Designing a minibinder for a Tsuneonella carrier domain-containing protein

The binder covers a patch of helices and loops on a carrier domain-containing protein from Tsuneonella. A glycine-rich, acidic loop leads into a helix bearing glutamates and nonpolar side chains, with more hydrophobic surface alongside. The 67-residue minibinder meets this patch mainly through its strands. All structures and outcomes here are computed predictions, untested by experiment.

Target sequence: MLESVGLGGDGDEAIAIENAFARFGVDVPIEDAPKWVTVGDVWSSLCRIVPRAPDQPDAFLRFCTALACESSVDPRLVDQDSRLLV

Starting binder: SRRSERVRPPEEVTLKNGEIVYAWISRVIDEDTGEERFVAIFFYRGRSMRVEFDSEEEALAYIRSLQ

Predicted starting complex, target first:
């Protein structure tokens, strides 16, 4: 499992997060931004606003695929403890 | 190579039109040249926004100017 999604922190993390919430058809819950350090932090925000997200097929993998778009890491290697930034 | 660090955490900003954003600032350094840039980052109406500046003070002034 990867220690990080590999985002550089020059705004690519904001794009990655935008992509991830857009994948589930919802707006970014911007008030949660101070909490977001790990993939799990962002995933928790999604599950709060889309409570059925974990019930969708391959939901976490789809979420990680959207997050990893900017850094090109293998989303299958991402887990909730993976950090967003390098 | 490049590296960054968040120098100002996300903070709540109320825009002139009453909408709220959370904006932060990252310092980005080109390790090969030593060039330093400061990036103001926030989400606006579901879209990520970024604006670069030569200094943290300029990035912060930009954020304050949104109010």
């Amino acid at each position: 499992m990867l220690e990080s999604v590999g985002l550089g922190g020059d705004g690519d993390e904001a794009i990655a997060i935008e992509n991830a919430f857009a994948r589930f058809g919802v707006d970014v819950p911007i008030e949660d931004a101070p909490k977001w350090v790990t993939v799990g932090d962002v995933w928790s925000s999604l599950c709060r606003i889309v409570p059925r997200a974990p019930d969708q097929p391959d939901a976490f993998l789809r979420f990680c695929t959207a997050l990893a778009c900017e850094s090109s890491v293998d989303p299958r290697l991402v887990d909730q403890d993976s950090r967003l930034l390098v | 190579s490049r590296r960054s660090e968040r120098v100002r955490p996300p903070e709540e900003v109320t825009l002139k039109n009453g909408e709220i954003v959370y904006a932060w600032i990252s310092r980005v350094i080109d390790e090969d040249t030593g060039e330093e840039r400061f990036v103001a980052i926030f989400f606006y109406r579901g879209r990520s926004m970024r604006v670069e500046f030569d200094s943290e003070e300029e990035a912060l002034a930009y954020i304050r100017s949104l109010q």

Every edit is in the binder, and each mutant is built from and compared with the best design so far.

1. What does Arg6Thr do in strand 1? The mutant is predicted to bind far worse. Arg6 forms a salt bridge with target Glu13, and with threonine the binder has no reliable placement. A long, positive side chain may suit this acidic surface, though the bridge itself need not be the reason.

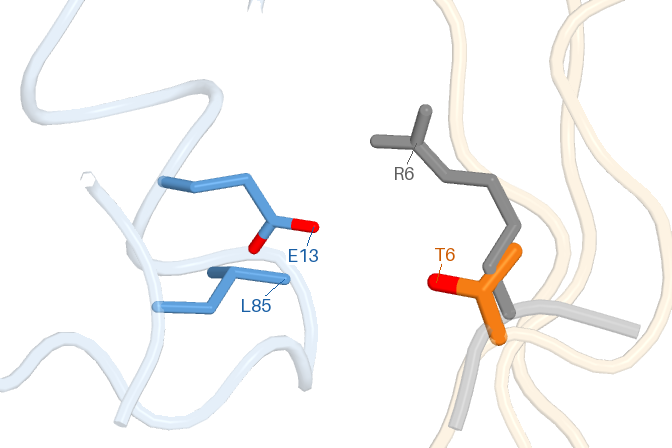
Arg6Thr near target Glu13 and Leu85, with the old side chain gray, the new one orange and target residues blue. Here and below, any dashes link polar atoms that lie close in one sampled model; the description keeps to bonds found in a majority of the models.

2. How does Phe43Leu fare in strand 4? It brings a large predicted loss. Phe43 nestles among target Ala14, Ile17, Val28, Ile30 and Trp36, and the mutant cannot be docked with confidence. Leucine is also hydrophobic, but probably fills this space less fully.

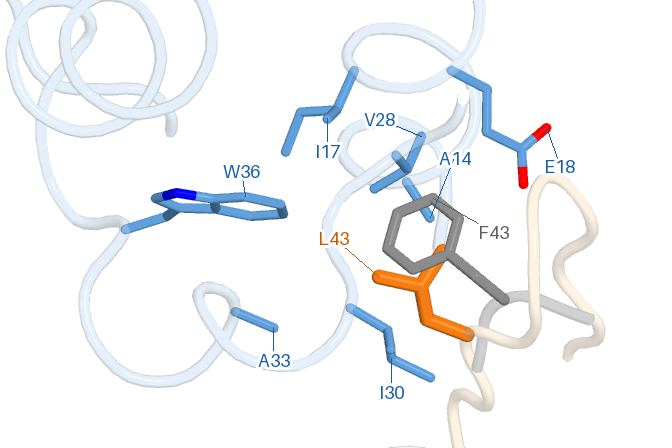
Phe43Leu among target Ala14, Ile17, Val28, Ile30 and Trp36.

3. What follows from Pro10Leu + Val28Ala, in a loop and strand 3? The pair scores far below the start. Leu10 keeps proline's contacts with target Ala33 and Pro34, while Ala28 only grazes target Asp10, where valine packed. Binder Ser4 and Arg50 gain polar contacts with Asp10, but Arg6 loses its salt bridge. A looser loop or reduced packing could be responsible.

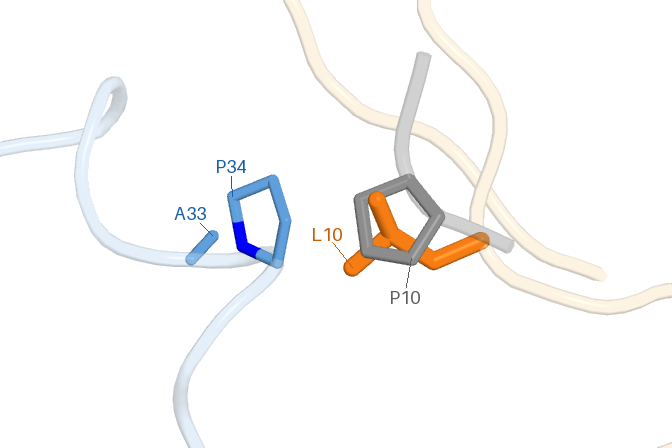
Pro10Leu beside target Ala33 and Pro34.

4. Where does Tyr22Ser + Val28His + Gly46Arg rank? It scores far below the start, with no dependable binding mode. In strand 3, Tyr22 had covered target Ile30, Glu31 and Pro34, and binder Val28 had met target Asp10; loop residue Gly46 hardly reached target Glu18. Losing the aromatic ring is a plausible cause, but is not isolated.

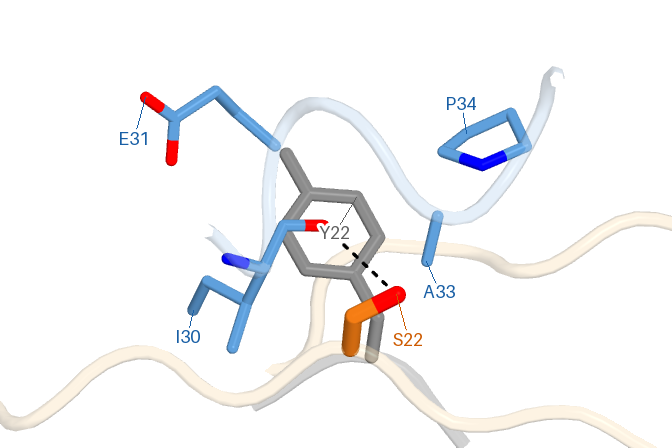
Tyr22Ser near target Ile30, Glu31, Ala33 and Pro34.

5. What happens with Arg47His + Ser48Asp + Arg50Ala in strand 5? Predicted binding is far worse, and the binder's position becomes uncertain. Originally Arg47 brushes target Glu18, Ser48 hydrogen-bonds to it, and Arg50 bonds to the backbone of target Asp10. Removing two positive charges and adding a negative one probably suits this acidic patch poorly.

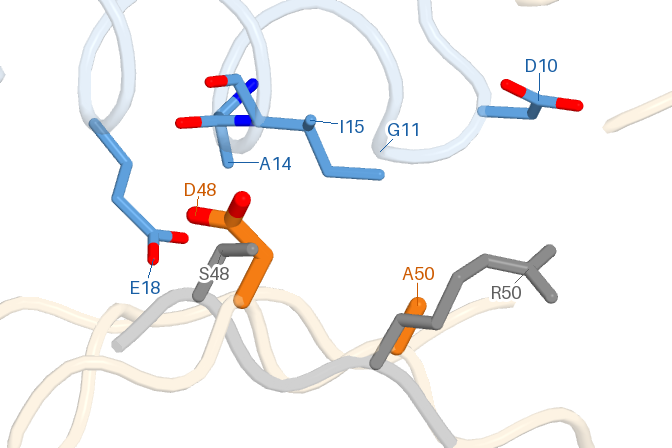
Ser48Asp + Arg50Ala, overlaid on the earlier pose, near target Asp10, Ala14, Ile15 and Glu18.

6. And Arg50Ala alone? It scores about level with the start and is not kept. Alanine loses the hydrogen bond to target Asp10, while binder Val39 gains packing there. The Arg6 salt bridge also goes, as do contacts from Trp24 to target Ala14 and Ser26 to target Gly9. The previous loss therefore seems to require at least one of the other edits.

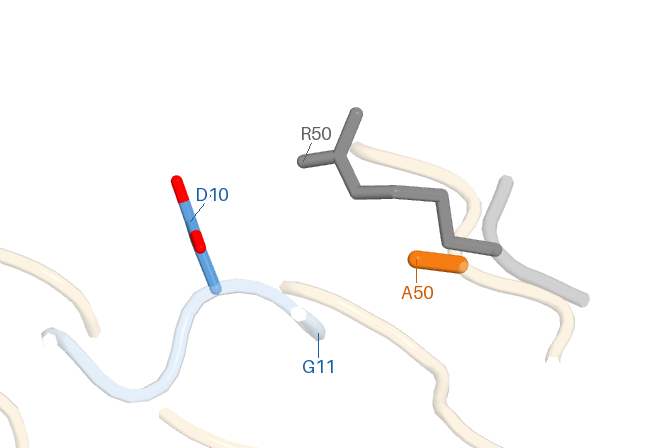
Arg50Ala beside target Asp10 and Gly11.

7. How does Arg6Phe + Phe43Tyr compare? It is predicted to bind far worse, and no convincing complex forms. One edit removes the charge paired with target Glu13; the other adds a hydroxyl to the ring facing target Ile17 and its nonpolar neighbors. Either could be costly.

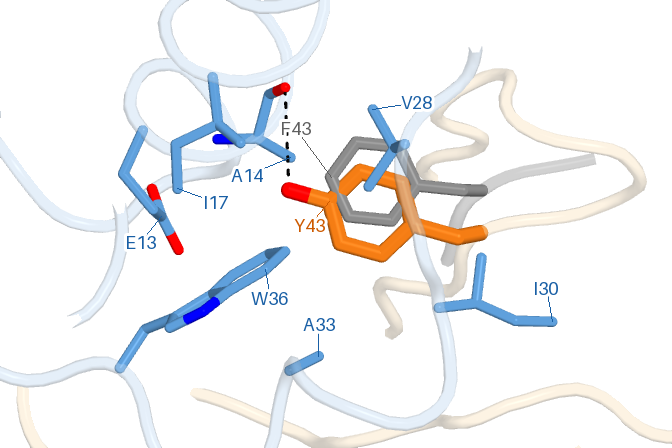
Phe43Tyr among target Ala14, Ile17, Val28, Ile30 and Trp36.

8. What comes of Pro10Lys + Ser48Leu? The result is a large predicted loss, without a settled pose. Flexible lysine replaces the proline resting on target Ala33 and Pro34. Leucine lacks the hydroxyl that bonded to target Glu18 and may be too long beside target Ala14 and Ile15. Their effects cannot be separated.

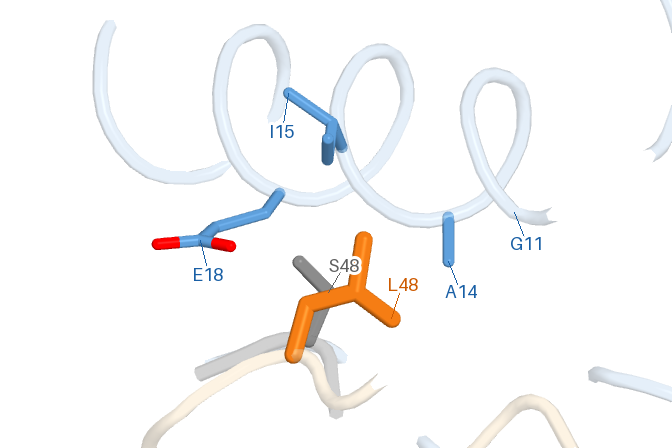
Ser48Leu, overlaid on the earlier pose, near target Ala14, Ile15 and Glu18.

9. Does Ser4Phe + Pro10Ala help or hurt? The mutant scores far below the start and cannot be placed reliably. Ser4, in strand 1, bonds to the backbone of target Gly8 and lies against Gly9, where a ring may not fit. Alanine may also weaken the binder loop's hold on target Ala33 and Pro34.

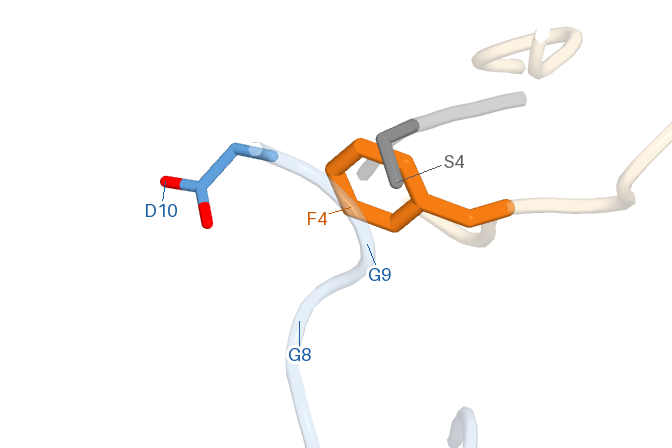
Ser4Phe beside target Gly8, Gly9 and Asp10.

10. What does Arg2Lys change in strand 1? Predicted binding is about the same, so the start stays in place. Arg2 has no steady partner, whereas lysine forms a salt bridge with target Asp10. The bridge from Arg6 to target Glu13 disappears, perhaps offsetting it.

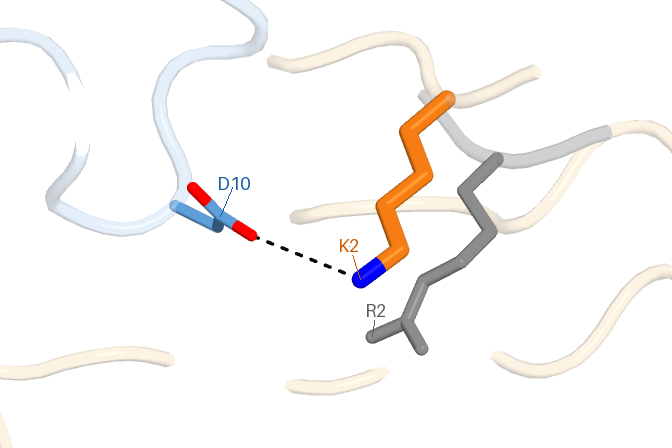
Arg2Lys near target Asp10.

11. How does Ser4Gln + Arg47Ser turn out? It is predicted to bind far worse, with its placement unresolved. Arg47 only skims target Glu18, while Ser4 sits directly against target Gly8 and Gly9. Glutamine may crowd that loop, although the lost positive charge could also matter.

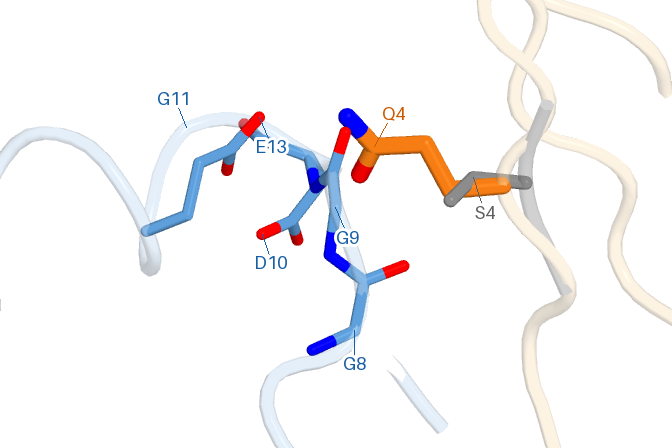
Ser4Gln, overlaid on the earlier pose, near target Gly8, Gly9, Asp10 and Glu13.

12. What about Ser4Ala? It is predicted to bind better and becomes the best design so far. Alanine gives up the hydrogen bond to target Gly8 but stays against Gly9. Together with the phenylalanine and glutamine mutants, this suggests that small size matters more here than a hydroxyl.

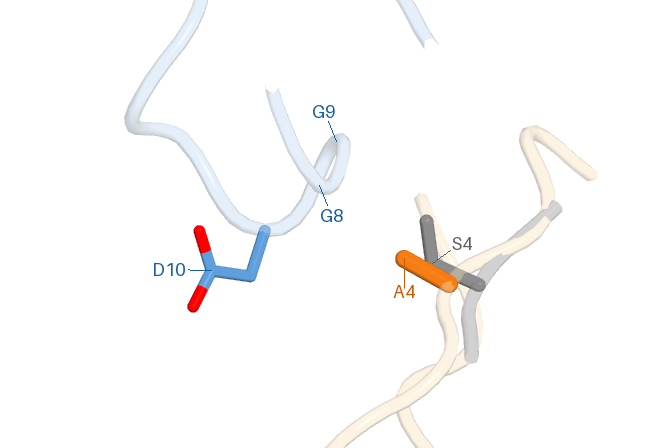
Ser4Ala beside target Gly8, Gly9 and Asp10.

13. What is the effect of Arg2Lys + Arg45Pro? The pair scores below the Ala4 design. Neither arginine has a steady target contact, nor does Lys2, but loop residue Pro45 reaches target Ile30. Binder Ile41, Phe43 and Arg50 add contacts, while Ser48 loses its packing against target Ala14 and Ile15. Proline may shift the neighboring strand.

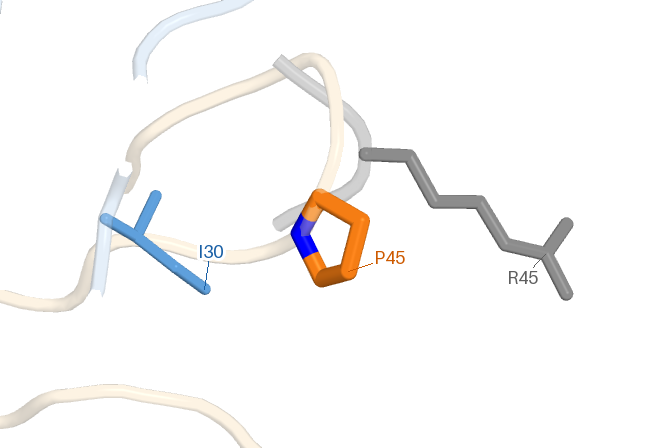
Arg45Pro near target Ile30.

14. How does Tyr22Ile + Trp24Val + Ser48Arg fare? It brings a large predicted loss and no trustworthy pose. Strand 3 loses the tyrosine covering target Ile30, Glu31 and Pro34, and the tryptophan that hydrogen-bonds to target Glu13 and leans on Ala14. Arginine could complement target Glu18 but may be too bulky. No single edit can be blamed.

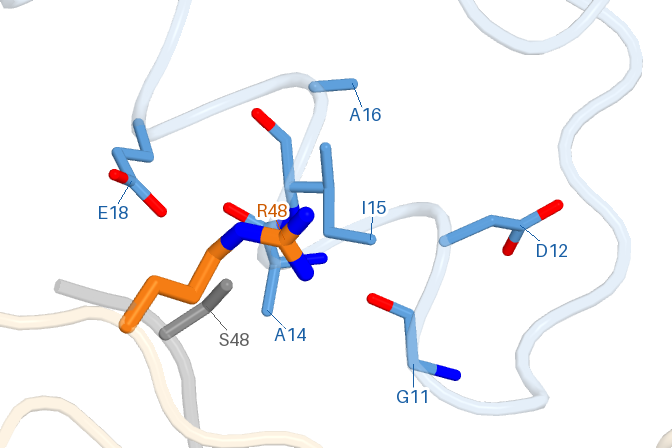
Ser48Arg, overlaid on the earlier pose, near target Ala14, Ile15 and Glu18.

15. What does Arg50Ala do with Ala4 present? It scores far below the best design so far. Again the hydrogen bond to target Asp10 goes, along with the Arg6 salt bridge. An edit that was neutral with Ser4 is costly with Ala4, possibly because the binder can spare its backbone bond to target Gly8 or to Asp10, but not both.

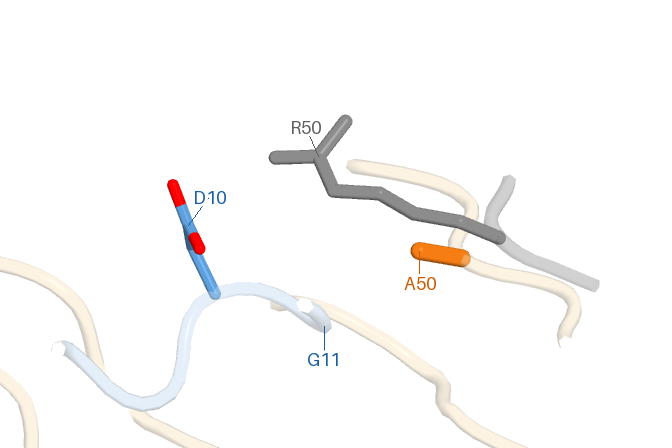
Arg50Ala next to target Asp10 and Gly11.

16. Where does Val21Ala + Ser26Asn, in strand 3, land? It is predicted to bind far worse, leaving the docking in doubt. Val21 had scarcely met target Ile30, and Ser26 had bonded to the backbone of target Gly9. These contacts do not explain the loss or assign it to either edit.

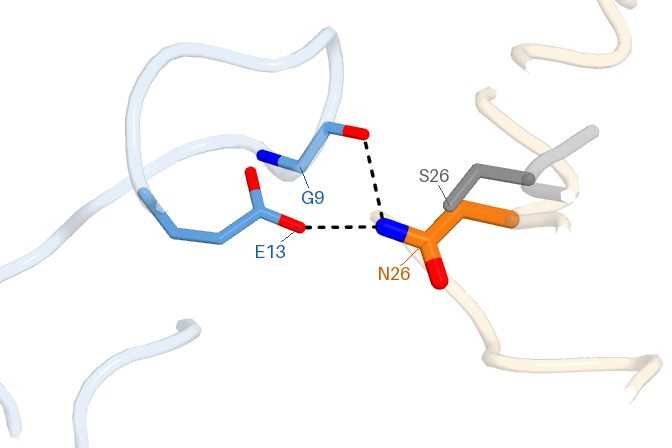
Ser26Asn near target Gly9 and Glu13.

17. What results from Ser26Asn + Ile41Val + Ser48Val? It is a predicted gain, and all three edits are carried forward. Asn26 keeps the bond to target Gly9, packs there and adds a hydrogen bond to target Glu13. Val41, in strand 4, still meets target Gly11. Val48 loses the bonds to target Glu18 but stays against Ala14 and Ile15, which may favor a compact nonpolar neighbor. Strand 1 contacts also shift, with Arg6 trading its salt bridge for a bond to the backbone of target Trp36. The credit belongs to the combination.

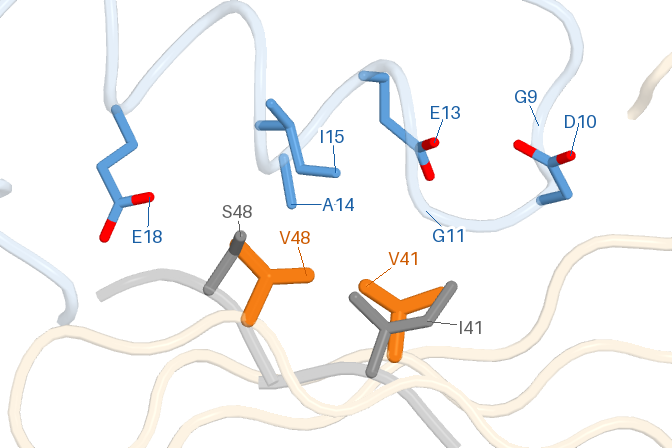
Ser48Val + Ile41Val near target Gly11, Ala14, Ile15 and Glu18.

18. How does Arg37Tyr + Glu56Leu compare? It scores above the best design so far and is kept. Position 37, in strand 4, only grazes target Asp10 before and after, and position 56, in the helix, has no steady target contact. Binder Arg3 gains packing with target Val86 and Ala4 moves from target Leu85 back to Gly9, while the Arg6 bond to Trp36 and Asn26 packing against Gly9 lapse. The contacts offer no clear explanation.

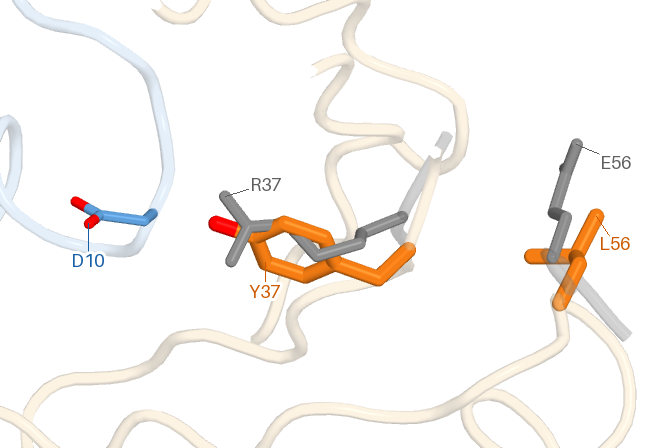
Arg37Tyr + Glu56Leu with target Asp10.

The best design overall carries Ser4Ala + Ser26Asn + Arg37Tyr + Ile41Val + Ser48Val + Glu56Leu. It is predicted to bind far better than the start, with a confidently modelled interface.

Final binder: SRRAERVRPPEEVTLKNGEIVYAWINRVIDEDTGEEYFVAVFFYRGRVMRVEFDSLEEALAYIRSLQ

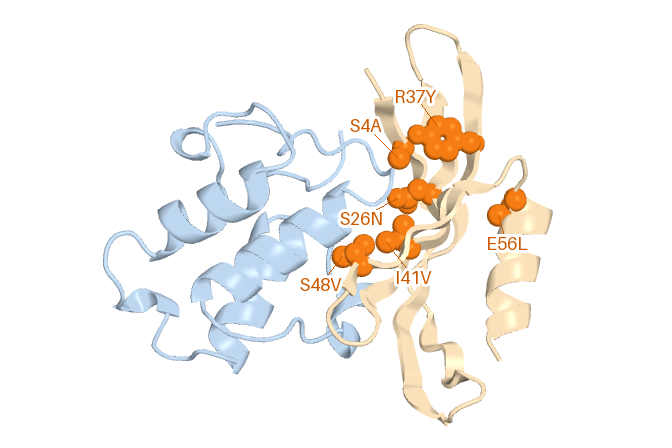
The whole final complex, with the target pale blue, the binder pale orange and side chains that differ from the start as orange spheres.

For this target, the predictions favor an aromatic center: binder Phe43 in the hydrophobic patch around target Ile17 and Trp36, Tyr22 over target Ile30 and Pro34, and Trp24 at target Glu13 and Ala14. Binder Pro10 borders it at target Ala33 and Pro34. Along the target's glycine-rich loop, they favor a small residue at binder position 4, backbone hydrogen bonds from Asn26 and Arg50, and aliphatic packing from positions 39 and 41. Arg2 and Arg50 complement target Asp10, and a compact residue at 48 suits target Ala14 and Ile15.

The predictions argue against leucine at 43, removing Arg50 once Ala4 is present, and replacing Arg6, even though its salt bridge is absent from the final model. Bulk at 4, long or charged side chains at 48, replacing Pro10 and losing the strand 3 aromatics also look unfavorable, though that evidence comes only from combined edits.